Side-chain changes in a minibinder against an Acidovorax DUF3703 protein

The target was a DUF3703 domain-containing protein from Acidovorax: MNKLSDPRSATTFDPVVFERLLARYEALPETDAEAKWLTLEAAHVVGQSRFTPHWRTHVAMLQLALATKNGPEFAGQLLRLALVPLGHLLKRLPLGNPGRANVSAFEPMSVRADIAELIAATRLAS

The starting design was a 92-residue minibinder: MTKEEAREKTKDIREKYAEEFIKKALKIDPNVTIDVSFDVFPNKDSDDDDAYILWQAITALPPDDDDIDVLIIIININDDGITDFKLKYRYR

Predicted structure:
């Protein structure tokens, strides 16, 4: 199946997958920060096309940055929360962007392989 | 304790809350699609090698809406039994 021939399938918001990712994030141990960040990055990729999932994802990223005492990430997430309403108003939603402070807030990018793998696994979970 | 044992020991309580949520969701809107997702993983925060975290997400999605009702069940368990239990509800 060539997914490039159906561009709407890659941009359709899947609320079930999004909620599964947030549930996984909440269940993961506090000390497993790497897995928690990967899960939130996946949630950002899935949820950024809709305002409320996009907002919820950045709130979670802000909270995780605070819990892990990551000052640069915390400051970056504050900025990104402010930019969520602007991005949706201007319809500038960077597909594939993981939402981290170390990438440009409005730059579309290829989905990282680990993020794509988690999203695919989450779609198949039952 | 194994993953299978953790799954079985938590089954009754997970099913109790899941069934209650599903019945309420279908009573409000019989056209929702119910989805259940579940996983078990080692509890890295625990000193006990046989400690697990189980999570189960139940979603009720209306056919013409992106707003979704969710129940998340999170259980920590070890050889002594359930050590933590959390329910999180989110309604549209």

The site centred on a helical stretch of the target, where Pro15, Val16, Ala23 and Ala27 offered nonpolar surface among the charged Glu19, Arg20, Arg24 and Glu26. A loop from Leu28 to Asp32 bordered one end, while Phe13, Arg50 and Arg56 lay toward the other. The binder covered the site with four strands and their loops.

Every structure here, and every gain, loss or lack of effect, came from computation rather than measurement. Each design was compared with the baseline, the best design up to that point, and all changes were in the binder.

The change p.Arg90Glu was predicted to be severely damaging. Arg90, on the fourth strand, had formed a salt bridge with target Glu19 while resting against target Arg56. With glutamate there, the binder could not be placed reliably. Repulsion from Glu19 probably outweighed any attraction to Arg56.

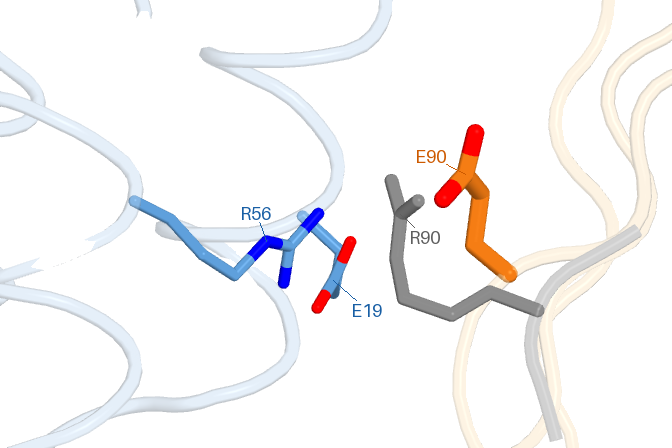
The change p.Arg90Glu beside target Glu19 and Arg56, with the old side chain gray, the new one orange and target residues blue. Only one of the repeated predictions is pictured each time, with dashes for its possible hydrogen bonds; the text follows the consensus of the predictions, so the two can differ.

In a binder loop, p.Asp45Gly was also predicted to be highly damaging. Asp45 had touched target Pro29 and hydrogen-bonded to the backbone of Glu30 and Thr31 and to the Thr31 side chain. The glycine design gave no dependable model of the complex. Glycine has no side chain to accept such bonds, and it may also have loosened the loop.

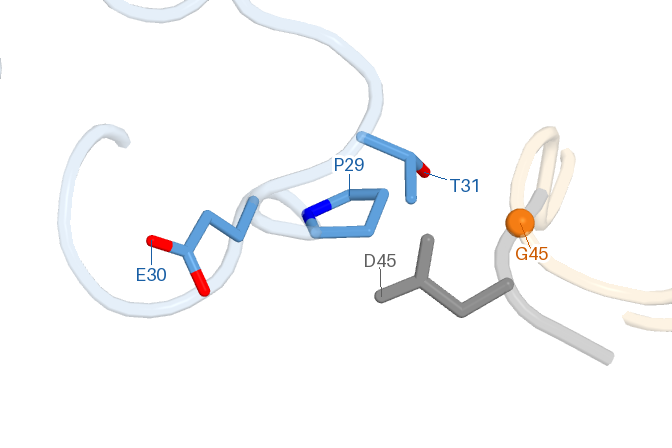
The change p.Asp45Gly with target Pro29, Glu30 and Thr31.

A strongly damaging effect was predicted for p.Ile53Glu. On the second strand, Ile53 had lain against target Ala27 and Pro29, and its replacement left the binding arrangement uncertain. A carboxylate is costly to remove from water, and this nonpolar patch presumably offered little in return.

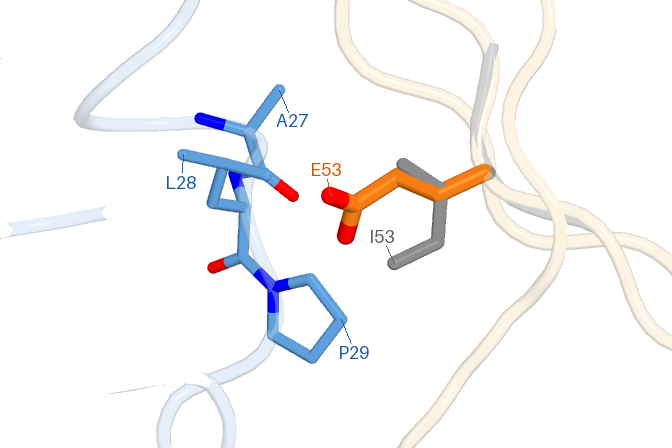
The change p.Ile53Glu, overlaid on the baseline pose, with target Ala27, Leu28 and Pro29.

The change p.Phe38Gly was predicted to be highly advantageous, and this design became the baseline. Neither residue at this first-strand position made lasting contact with the target. Elsewhere, binder Phe41 gained packing against target Arg24, and binder Asp45 lost its packing against target Thr31. Removing the ring may have let the strand settle differently, but the contacts do not explain so large a gain.

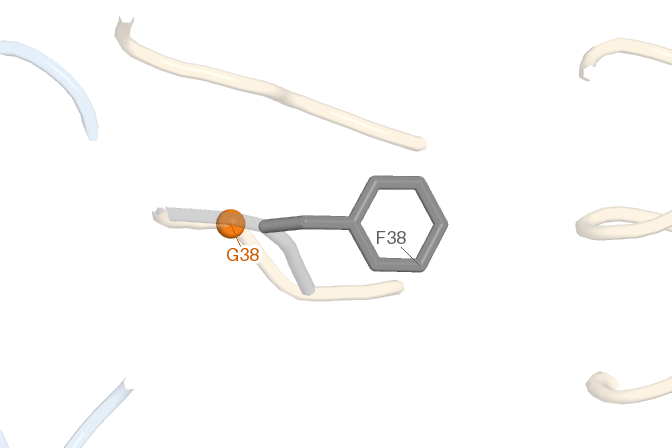
The change p.Phe38Gly, with no target residue near enough to show.

Next, p.Ile68Pro was predicted to be advantageous, and it joined Gly38 in the baseline. In its loop, Ile68 had touched target Pro15, Val16 and Glu19, and proline kept all but Val16. Binder Thr59 now reached target Glu19 and binder Asp66 reached target Pro15, although binder Asp67 came near the like-charged Glu19. Proline restricts the backbone and may have held the loop in a shape suited to the site.

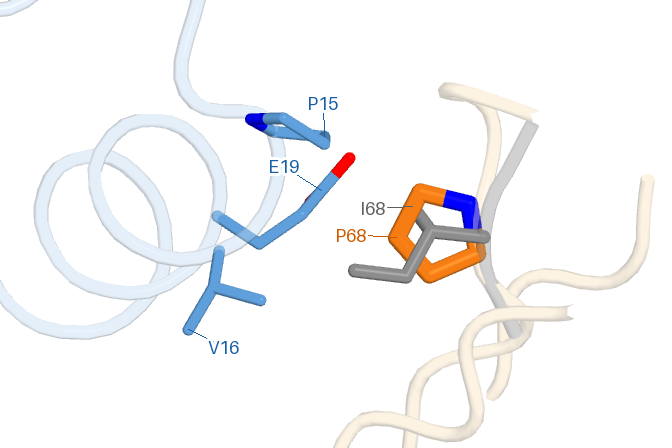
The change p.Ile68Pro with target Pro15, Val16 and Glu19.

On the first strand, p.Phe41Ile was predicted to be tolerated, with no clear gain, so the baseline stood. Phe41 had spanned target Arg24, Ala27 and Leu28, whereas isoleucine met only Leu28. A smaller hydrophobic side chain that still reached this leucine was apparently sufficient.

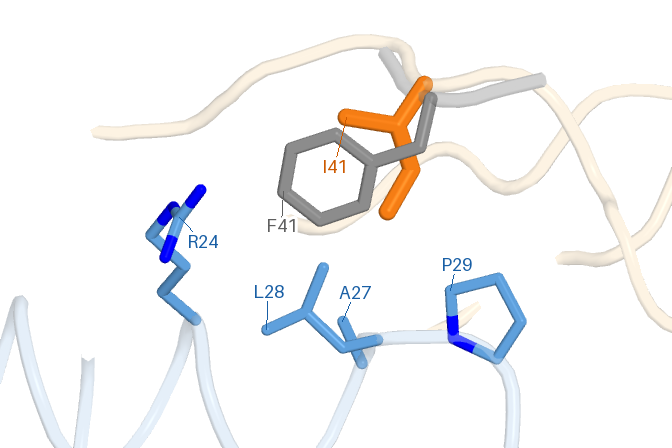
The change p.Phe41Ile with target Arg24, Ala27, Leu28 and Pro29.

The prediction for p.Val70Lys was a damaging one. Val70, on the third strand, had rested against target Glu19. Lysine formed a salt bridge with Glu19 and a hydrogen bond to its backbone, but brought positive charge near target Arg56. Although some contacts appeared elsewhere, binder Phe41 lost target Arg24, and binder Lys44 and Asp45 lost target Pro29. Repulsion and disturbed packing may have cost more than the new bonds supplied.

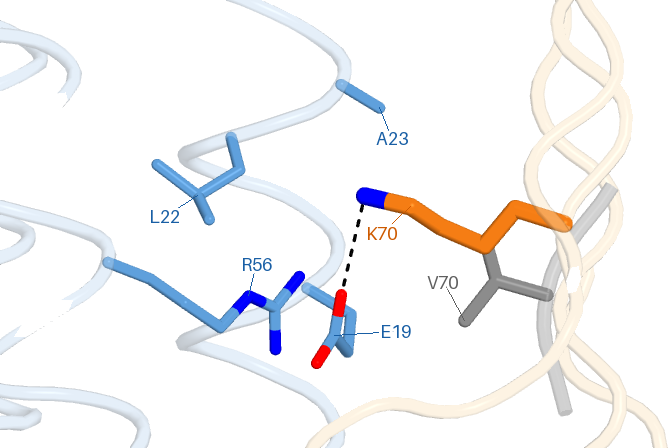
The change p.Val70Lys with target Glu19, Leu22, Ala23 and Arg56.

Adding a hydroxyl through p.Phe41Tyr was predicted to be damaging. Tyrosine kept target Leu28 but lost Arg24 and Ala27. Binder Asp45 shifted its packing from target Glu30 to Thr31, and binder Ser37 and Trp55 gained contacts with target Arg20. Because isoleucine had lost Arg24 and Ala27 without penalty, the likelier cause was difficulty accommodating the polar hydroxyl.

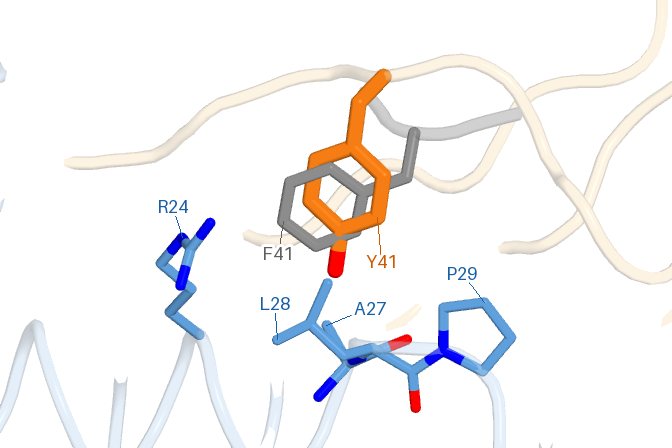
The change p.Phe41Tyr with target Arg24, Ala27, Leu28 and Pro29.

In the binder's first helix, p.Arg7Lys was predicted to be tolerated and was not carried forward. Neither side chain engaged the target consistently, and the positive charge was conserved.

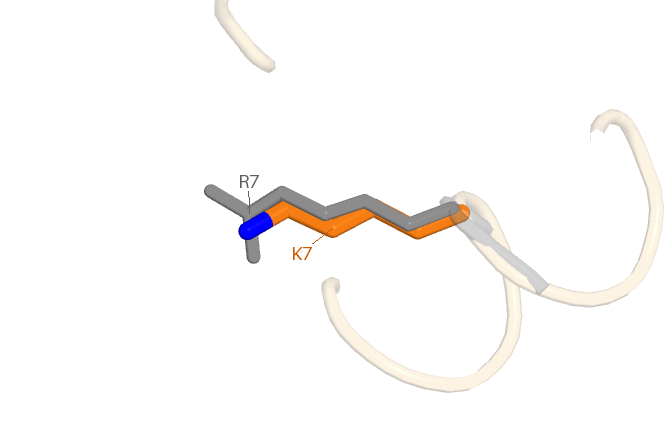
The change p.Arg7Lys, with no target residue within drawing range.

The truncation p.Phe41Ala was predicted to be damaging. Alanine retained none of the ring's contacts with target Arg24, Ala27 and Leu28. Nearby, binder Lys44 lost target Pro29, and binder Asp45 lost its hydrogen bond to the backbone of target Glu30. Taken with isoleucine and tyrosine, this suggested that position 41 needed a fully nonpolar side chain long enough to reach Leu28.

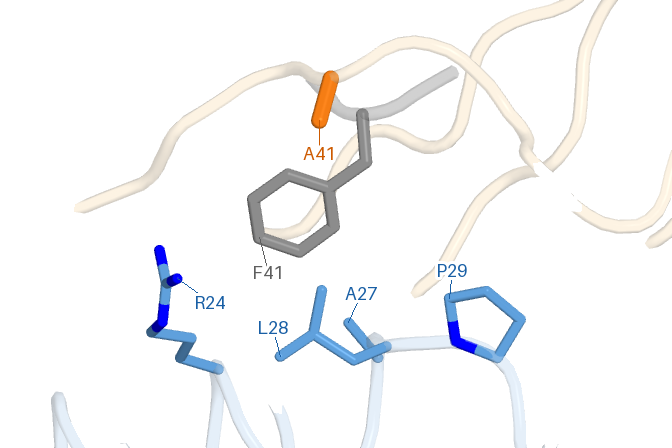
The change p.Phe41Ala with target Arg24, Ala27, Leu28 and Pro29.

For p.Trp55Glu, the predicted effect was severely damaging. From the second strand, Trp55 had covered target Ala23, Arg24 and Ala27, and no convincing bound arrangement emerged with glutamate. Alanines leave room on a helix for a broad ring, and a small charged group was probably a poor substitute, even with an arginine nearby.

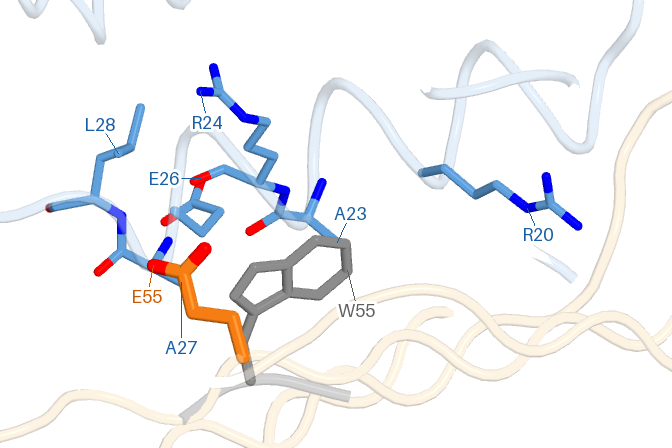
The change p.Trp55Glu, overlaid on the baseline pose, with target residues including Ala23, Arg24 and Ala27.

The change p.Ile13Leu was predicted to be tolerated, leaving the baseline as it was. It exchanged similar hydrophobic residues in the first helix, neither in sustained contact with the target.

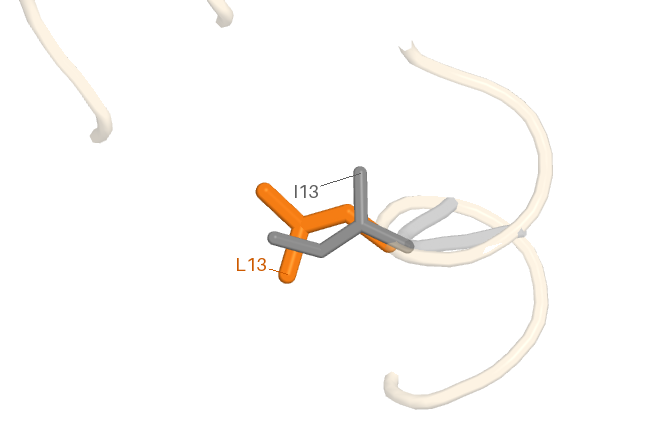
The change p.Ile13Leu, with no target residue close enough to appear.

Removing a loop charge with p.Asp66Asn was likewise predicted to be tolerated, and the change was not kept. Asp66 had touched target Phe13 and Pro15 and formed a salt bridge with Arg50. Asparagine simply lay against Phe13 and Arg50, which suggested that the salt bridge was dispensable.

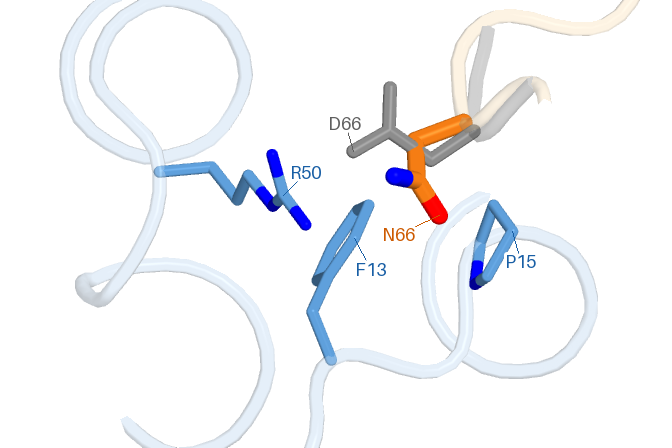
The change p.Asp66Asn with target Phe13, Pro15 and Arg50.

On the first strand, p.Ser37Asp was predicted to be tolerated, so serine stayed. Aspartate preserved serine's contact with target Arg20 and added a salt bridge to it. Binder Asp35 already paired with that arginine, which may be why another acid added little.

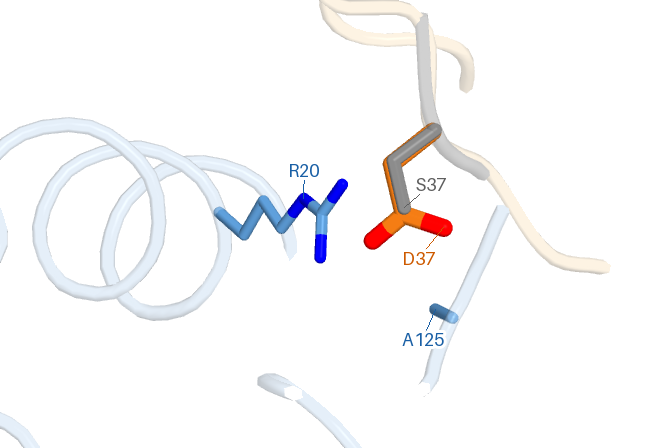
The change p.Ser37Asp with target Arg20 and Ala125.

The loop change p.Lys44Met was predicted to be highly damaging. Lys44 had leaned on target Pro29 and formed a salt bridge with Asp32, and with methionine the complex could not be modelled reliably. Methionine has a similar length but no charge, so the charge pair was probably what mattered.

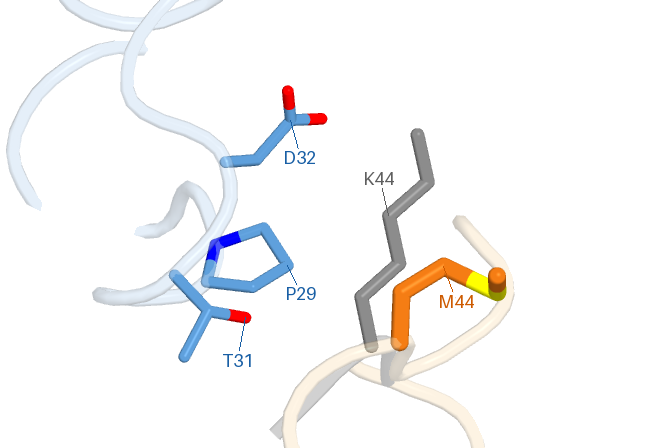
The change p.Lys44Met, overlaid on the baseline pose, with target Pro29, Thr31 and Asp32.

A severely damaging result was predicted for p.Trp55Val. Without the ring across target Ala23, Arg24 and Ala27, the binder again had no well-defined placement. Since both valine and glutamate fared badly, the position seemed to need tryptophan's broad surface, and hydrophobicity alone was not enough.

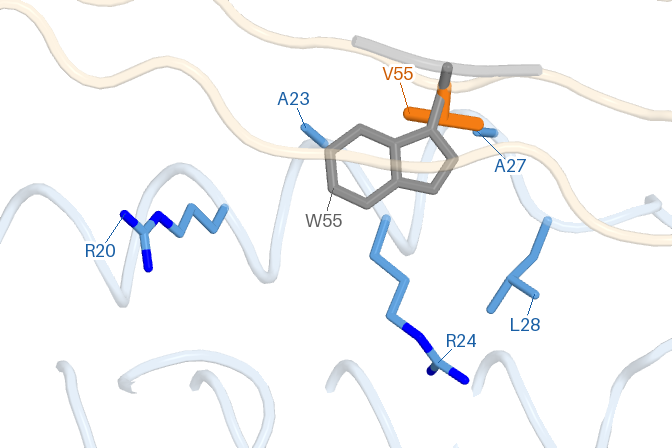
The change p.Trp55Val, overlaid on the baseline pose, with target residues including Ala23, Arg24 and Ala27.

The change p.Asp66Gln was predicted to be tolerated and did not displace the baseline. Glutamine kept target Phe13, lost Pro15 and replaced the salt bridge to Arg50 with a hydrogen bond. As with asparagine, a neutral polar group appeared to serve about as well as the acid.

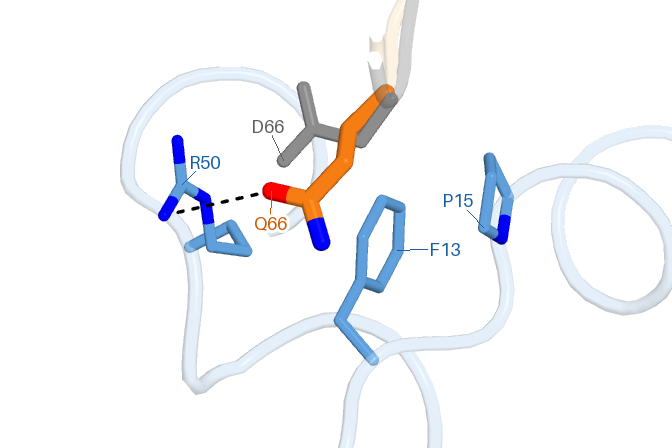
The change p.Asp66Gln with target Phe13, Pro15 and Arg50.

The best design combined p.Phe38Gly and p.Ile68Pro, a pair predicted to be highly advantageous over the start, and its interface was modelled with confidence: MTKEEAREKTKDIREKYAEEFIKKALKIDPNVTIDVSGDVFPNKDSDDDDAYILWQAITALPPDDDDPDVLIIIININDDGITDFKLKYRYR

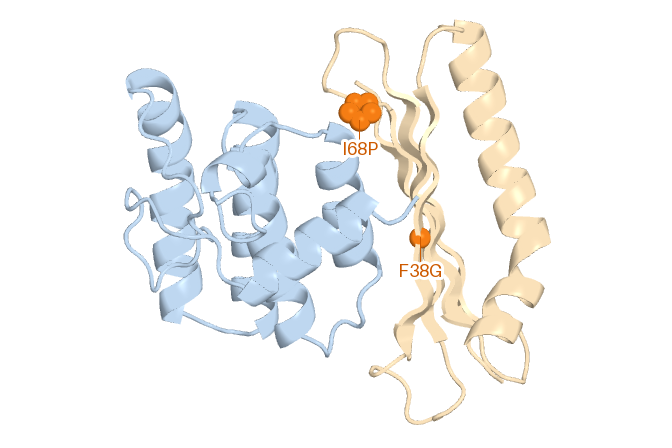
The whole final complex, with the target pale blue, the binder pale orange and the changed positions 38 and 68 as orange spheres.

Overall, the predictions favored a binder that laid nonpolar side chains over target Ala23, Ala27, Leu28 and Pro29: tryptophan at binder position 55, isoleucine at 53, and phenylalanine or isoleucine at 41. They also favored binder Lys44 opposite target Asp32, binder Asp45 hydrogen-bonded to the target loop, and binder Arg90, although its salt bridge with target Glu19 was absent from the final model. Glycine at 38 and proline at 68 were preferred, possibly for their effects on backbone shape, while positions 37 and 66 accepted acidic or neutral polar residues.

The predictions disfavored glutamate at binder positions 53, 55 and 90, small side chains at 41, 45 and 55, tyrosine at 41, loss of the charge at 44 and lysine at 70. They favored preserving the central packing and the polar contacts with the target loop over adding new salt bridges.